# An antibody Fv against putative pterin-4-alpha-carbinolamine dehydratase

The starting design is an antibody Fv that lies across the strands of a putative pterin-4-alpha-carbinolamine dehydratase.

Target: MKLTEQQIENALKELKGWEFGDDAIHTSFEFNNFKEAFSVMTRIAFEAEAQQHHPEWTNVYNELSITLSTHDAGGVTEKDIEMAKTIEDIIDAD

Starting design: VH: EVQLVQSGAEVKKPGASVKVSCKASGYTLPLYRMHWVRQAPGQGLEWIGGIVRVNGFKFYRRKFQGRVTMTADTSTSTVYMELSSLRSEDTAVYYCARGPSASTADLAYWGQGTLVTVSS VL: DVQVTQSPSSLSASVGDRVTITCRSSQSVYYRNGVHGLSWYLHKPGKAPQLLIYEASKRASGVPDRFSGSGSGTDFTLTISSLQPEDFATYYCQQADNRRLTFGQGTKVEIK

A model of the two together, with the target as the first chain:
Amino acid sequence: MKLTEQQIENALKELKGWEFGDDAIHTSFEFNNFKEAFSVMTRIAFEAEAQQHHPEWTNVYNELSITLSTHDAGGVTEKDIEMAKTIEDIIDAD
Amino acid sequence: EVQLVQSGAEVKKPGASVKVSCKASGYTLPLYRMHWVRQAPGQGLEWIGGIVRVNGFKFYRRKFQGRVTMTADTSTSTVYMELSSLRSEDTAVYYCARGPSASTADLAYWGQGTLVTVSS
Amino acid sequence: DVQVTQSPSSLSASVGDRVTITCRSSQSVYYRNGVHGLSWYLHKPGKAPQLLIYEASKRASGVPDRFSGSGSGTDFTLTISSLQPEDFATYYCQQADNRRLTFGQGTKVEIK
């Protein structure tokens, strides 16, 4: 179910670094090098498959841009928020 | 080494639109985000919004939601900010600015500024 | 929206004086990896703003060491240890929370 803007803003209070816009949520990361960026992407990929919810992302060298939305809902759902929390847990473990 | 070059000054009537360009030159990684900041006469700096160049993701200050559109042309390393339904209060110098990487919001690089004058 | 308030709004000082400007954010500016998204800028009429301090306390490239930043959470300070003639300008703090930016209202520093 598509979240309202207020629901998204409340969720983002716990997800510093994520921004709402264009009916999606977005963040960026900078790693020390490509190996670290790709390693993190690999861990995210396994979790995305487990959750059956996949990010739209772009990696250039040590930079990673991630956008999450739910196409069927036309916006942001709890699946996007859950995936964002999972991504942050992966980043924090490093 | 990074330079941001903006389009020239504009004079507009209330109700019109203005589109300001910002072209990046020098070596940069492609995932950067471009911010737009303005300063009206006698006022401080005011953030308008930003765009992530690589995928066009946009995030606007709520005050400007519905009046501002930011776009990117990946082939020319140029981003644009269009502000519609202009009012006299929109008279300002408009700056594009960016940080050194995709993950930062410390605005290390600034364009020269574009004066937009809205007068009846 | 996060609000950012600077103090004072203006001040007058002599060359050689120690100048302190404060910045208070309505919410913590901590966002990730031990980073506080708080920056300081110098702005003179007719020129683009110049980044002085980023991540609350780090000096940007080429910025003289008389400029220093400190603080955490919601309260931050810019210090100019010995004011120089070229330092008269308006100073802005800027926070970044969830990638949205807010500038303080500015502090005008005038040299007597």

All structures and outcomes here are computed predictions, not measurements. Numbering is sequential along each chain.

Heavy-chain CDR-H1 rests against target T58, V60 and E63, CDR-H2 covers the stretch from E19 to H26, and CDR-H3 reaches F29 and E30. The light-chain loops gather around target K16 to F20. Salt bridges join heavy-chain K58 to target D22, light-chain R32 to target E88, and light-chain D97 to target K16.

Each candidate is built on and compared with the reference, the best design so far.

## CDR-L3 and the tip of CDR-H3

The first candidate is light-chain Q27Y + N98W. Q27 grazes target K16, while N98 contacts target W18 and hydrogen-bonds to the L12 backbone. Predicted affinity is much lower, and the start remains the reference. W98 spreads over target G17 to E19, H26 and T27, but the K16 salt bridge and CDR-H3 hydrogen bonds disappear. Accommodating the new rings may displace neighbouring loops.

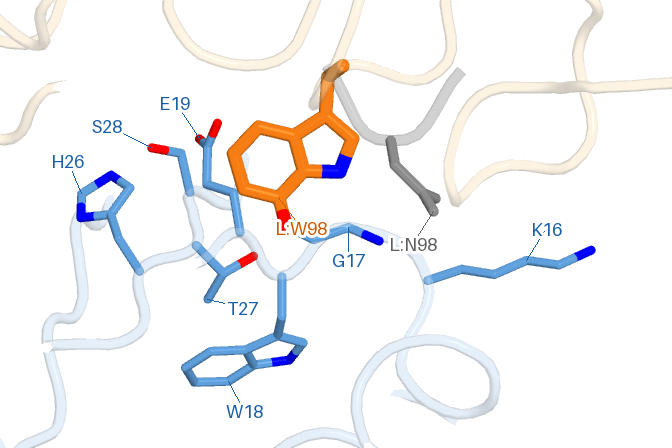
Light-chain N98W near target G17, W18 and H26, with the old binder laid onto the new pose (old side chain gray, new orange, target blue). Here and below, any dashes link polar atoms that lie close in one sampled model; the text goes by what most predictions agree on, which may be fewer bonds.

Next comes heavy-chain A102V + light-chain R99W. A102 meets target E63 through a backbone hydrogen bond, and R99 touches target E19 and bonds to the G17 and S28 backbones. The pair is predicted to boost binding greatly and becomes the reference. V102 fits against target S28 and E63, while W99 keeps the G17 bond and lies across E19, H26, T27 and S28. Added nonpolar contact plausibly helps, though neither swap is isolated.

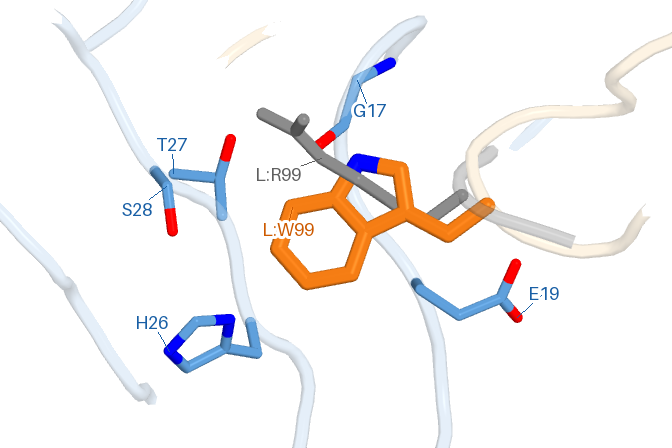
Light-chain R99W beside target G17, E19 and H26 to S28.

## CDR-H2 and CDR-H3 over the strands

In heavy-chain F57L + S101D, the outgoing F57 covers target F20, G21 and A24 to H26, and S101 hydrogen-bonds to target E30. This candidate underperforms badly in silico. L57 reaches a smaller patch at target G21, D22 and H26, and D101 puts a negative charge beside E30. Lost ring surface and charge repulsion are both likely costs.

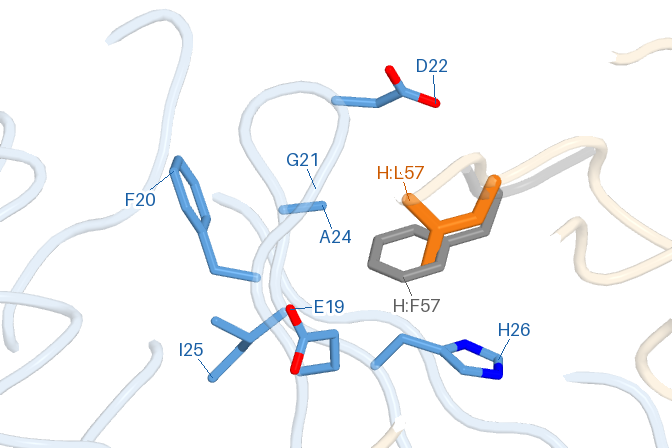
Heavy-chain F57L with target G21, D22 and H26.

Heavy-chain F57K + light-chain Y30H replaces the same phenylalanine and a tyrosine that only brushes target K16. Predicted affinity is far lower. The complex is too uncertain for new contacts to be read, but a flexible, charged lysine is probably a poor substitute for a flat ring over target G21 and H26.

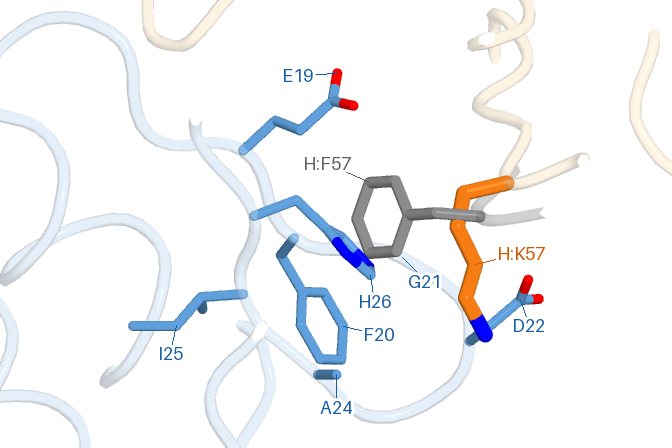
Heavy-chain F57K with target F20, G21 and H26.

Heavy-chain V102L + light-chain D97S changes the valine against target S28 and E63 and the aspartate paired with target K16. The swaps are predicted to diminish binding sharply. L102 keeps target E63 and gains a backbone bond to E30 but leaves S28, while S97 has no lasting contact. The missing salt bridge, a poorer fit of the longer side chain, or both could be responsible.

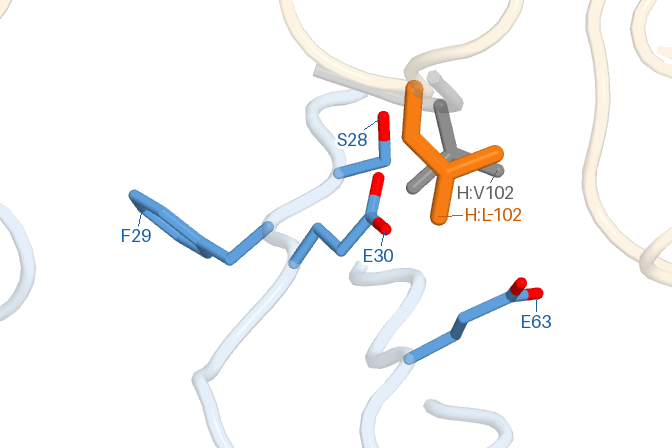
Heavy-chain V102L among target S28, F29, E30 and E63.

Heavy-chain F57N + S103L alters the ring over target G21 and H26 and a serine that skims target S28 to E30. It underperforms by a wide margin in silico, with no reliable placement on the target. A small polar amide presumably cannot replace the ring's surface, although L103 may contribute.

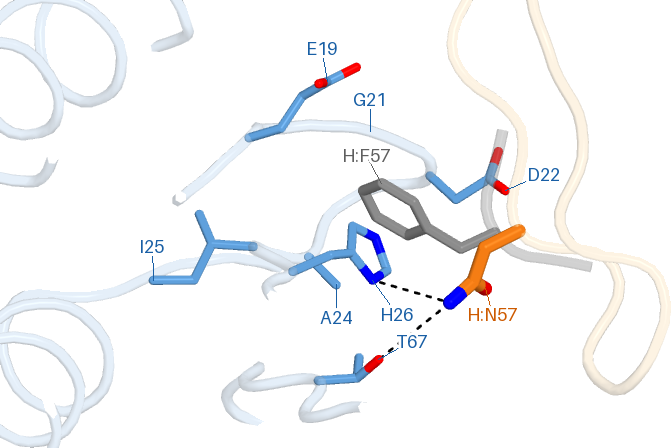
Heavy-chain F57N near target E19, G21, H26 and T67.

## CDR-L3 and the edges of the heavy-chain footprint

Heavy-chain V54H + light-chain N98M replaces a valine touching target T58 and an asparagine bonded to the target's G17 and W18 backbones. Predicted affinity is about the same, so the reference stays. H54 keeps target T58 and adds a hydrogen bond to S65, while M98 simply leans on target G17. Gains and losses may cancel, or neither position may matter much.

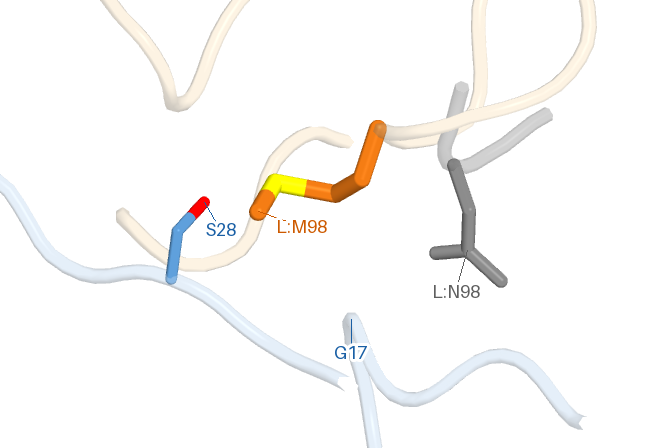
Light-chain N98M with target G17 and S28, the old binder laid onto the new pose.

In light-chain V35I + R100P, V35 has no persistent contact, whereas R100 forms a salt bridge with target E19 and bonds to the F20 backbone. Predicted affinity is much lower, and no dependable pose emerges. Proline is the likelier cause, since it removes the charge and constrains the loop's backbone.

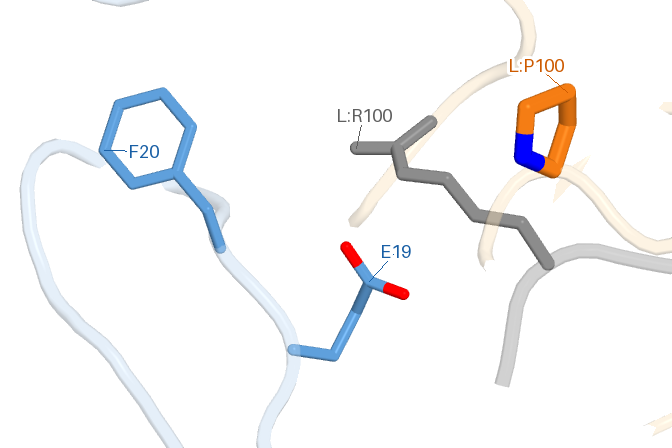
Light-chain R100P by target E19 and F20, the variant laid onto the earlier design's pose.

Heavy-chain R33H + S103N swaps residues with faint contacts, R33 at target S28 and S103 along S28 to E30. The candidate strongly underperforms in silico. N103 bonds to the target's E30 backbone, but H33 holds no contact and light-chain R100 loses its bond to target F20. R33 may help organize the surrounding loops, though the contacts do not explain so large a drop.

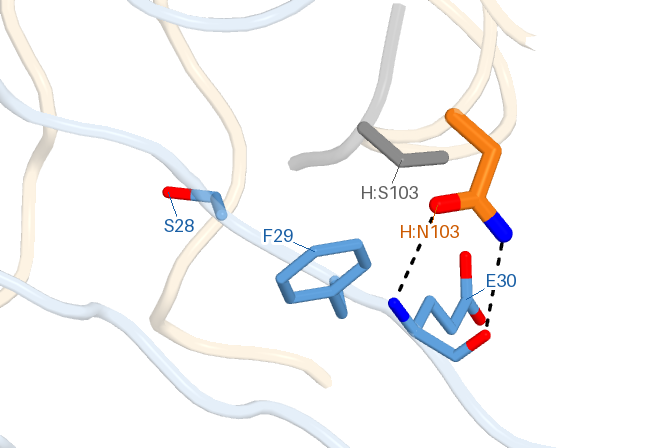
Heavy-chain S103N alongside target S28, F29 and E30.

## The heavy-chain loops around target E63

Heavy-chain L29S + P100L changes a leucine resting on target E63 and a CDR-H3 proline with no steady contact. Predicted affinity is higher, and both swaps carry forward into the reference. S29 hydrogen-bonds to target E63, and a hydroxyl plausibly suits that carboxylate better than a hydrocarbon does. L100 stays clear of the target but could act through loop shape, so the credit is unresolved.

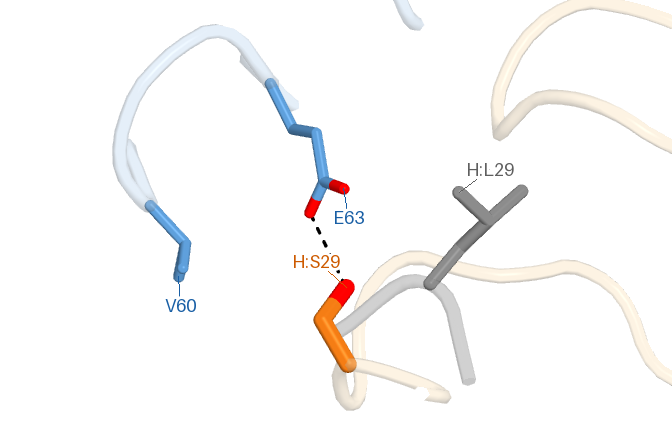
Heavy-chain L29S next to target V60 and E63.

Heavy-chain Y27S + V54G shrinks a tyrosine that touches and hydrogen-bonds to target E63, along with the valine on target T58. Predicted binding is essentially unchanged, and the reference is kept. Neither new residue holds a contact, and heavy-chain N55 loses its bond to target T67, suggesting that these interactions are dispensable here.

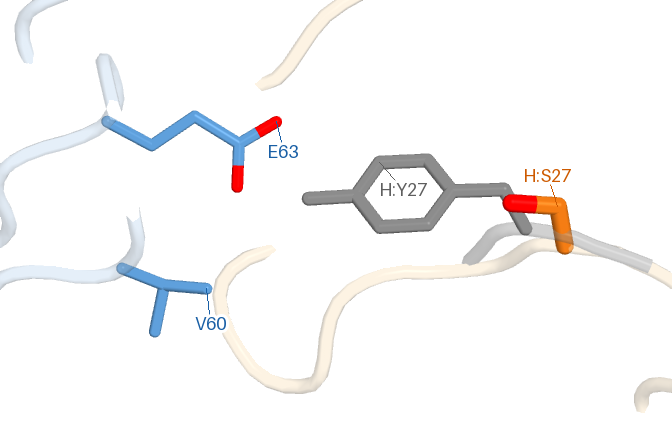
Heavy-chain Y27S with target V60 and E63.

In heavy-chain L31K + light-chain N98H, L31 starts nestled among target T58, E63, L64 and S65, while N98 now only grazes target K16 and G17. The pair is predicted to diminish binding greatly. The pose shifts: K31 meets target V60, N62 and E63, H98 touches target G17, and heavy-chain S29 loses its bond to E63. This patch seems to prefer a nonpolar side chain despite the nearby acid, though H98 may share the blame.

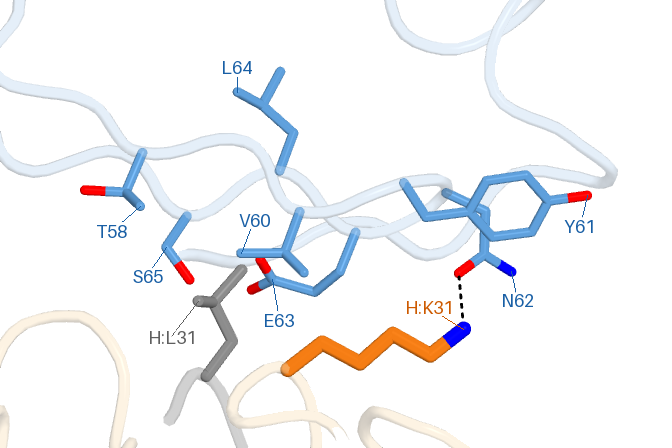
Heavy-chain L31K against target T58 and V60 to S65.

Heavy-chain S29Y + V102Y replaces the serine bonded to target E63 and the valine seated among target S28, E30 and E63. Predicted affinity is far lower. Y29 lies on target V60 and Y102 along S28 to E30, so both give up E63, and the salt bridge to target D22 also breaks. The rings are probably too bulky to preserve the fit.

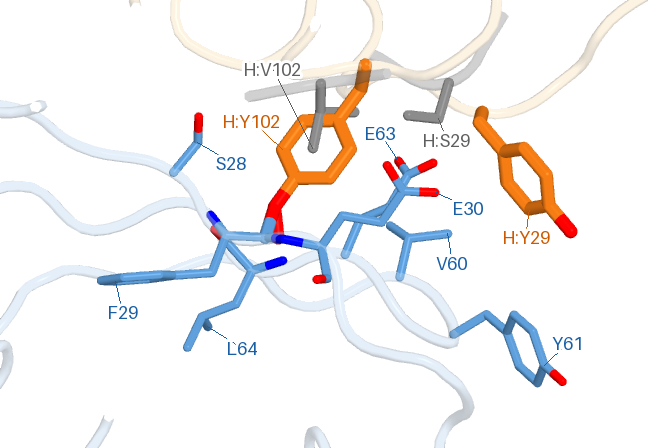
Heavy-chain S29Y + V102Y with target S28 to E30, V60 and E63.

## CDR-L3 over target G17 and E19

In light-chain W99F + R100K, W99 begins against target E19 and T27, bonded to the G17 backbone, and R100 pairs with target E19. The candidate ties with the reference in silico and is not carried forward. F99 covers target G17 and E19, and K100 finds target E9. Keeping a ring and a positive charge appears to be enough.

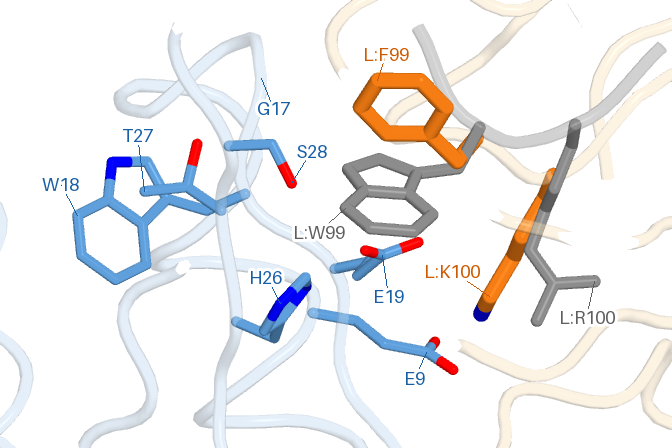
Light-chain W99F + R100K near target E9, G17 and E19.

Light-chain N98Y + W99A changes that tryptophan and the asparagine skirting target K16 and G17. Predicted affinity holds about level, leaving the reference in place. A99 makes only slight contact, but Y98 covers target G17 and E19. The neighbouring ring may stand in for tryptophan, or position 99 may need little bulk.

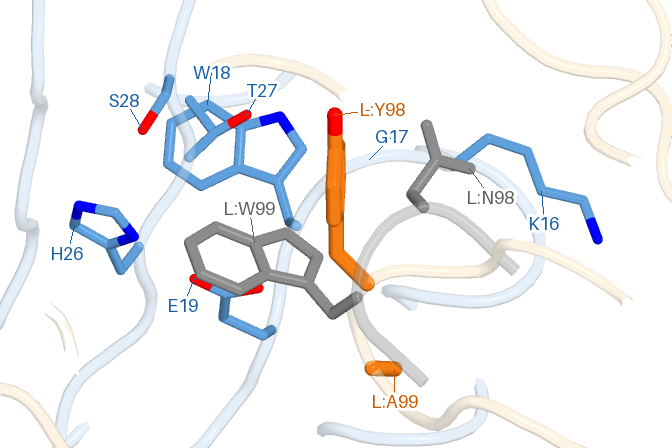
Light-chain N98Y + W99A beside target K16 to E19.

Heavy-chain S101T + light-chain W99Y swaps a serine just within reach of target E30 and the tryptophan on target E19 and T27. Predicted binding is comparable, and the reference stands. T101 settles against target E30, and Y99 against G17 and E19. Both positions seem to accept conservative changes.

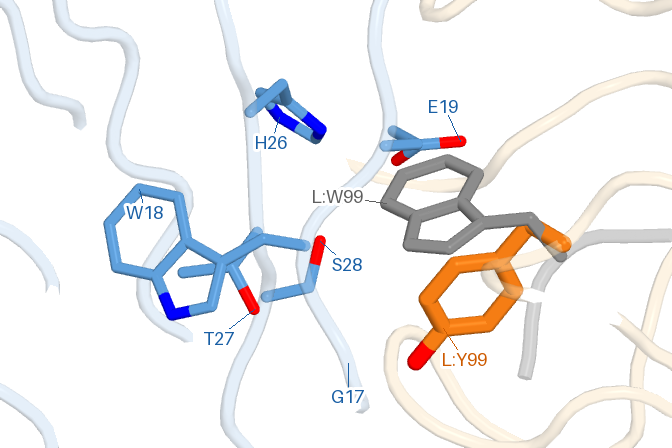
Light-chain W99Y with target G17, E19 and T27.

## The whole interface

The best design of the series carries heavy-chain L29S + P100L + A102V and light-chain R99W. Its predicted affinity is much higher than the start's, and its interface is modelled with confidence.

Final design: VH: EVQLVQSGAEVKKPGASVKVSCKASGYTSPLYRMHWVRQAPGQGLEWIGGIVRVNGFKFYRRKFQGRVTMTADTSTSTVYMELSSLRSEDTAVYYCARGLSVSTADLAYWGQGTLVTVSS VL: DVQVTQSPSSLSASVGDRVTITCRSSQSVYYRNGVHGLSWYLHKPGKAPQLLIYEASKRASGVPDRFSGSGSGTDFTLTISSLQPEDFATYYCQQADNWRLTFGQGTKVEIK

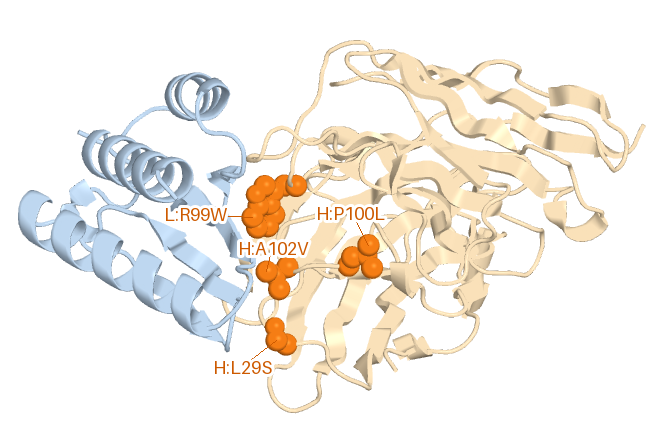
The final complex, with the target pale blue, the binder pale orange and side chains that differ from the start as orange spheres.

Because every swap has a partner, preferences at single positions are inferences. The predictions favor a nonpolar heavy-chain core: phenylalanine at 57 over target G21 and H26, leucine at 31 between target T58 and L64, and a compact valine at 102 between target S28 and E63. Heavy-chain 29 does best as a small hydrogen-bond donor to target E63.

On the light-chain side, they favor an aromatic ring near target G17 and E19. Tryptophan, phenylalanine and tyrosine at 99 fare alike, as does tyrosine at 98 with alanine at 99. They also favor keeping complementary charges, with light-chain D97 facing target K16 and a basic residue at light-chain 100 facing target E19 or E9.

Heavy-chain 27 and 54 look tolerant, while heavy-chain R33 and S103 are safer retained. The predictions argue against losing the ring at heavy-chain 57, placing lysine at heavy-chain 31, exceeding valine's size at heavy-chain 102, setting an acid beside target E30, or putting proline at light-chain 100.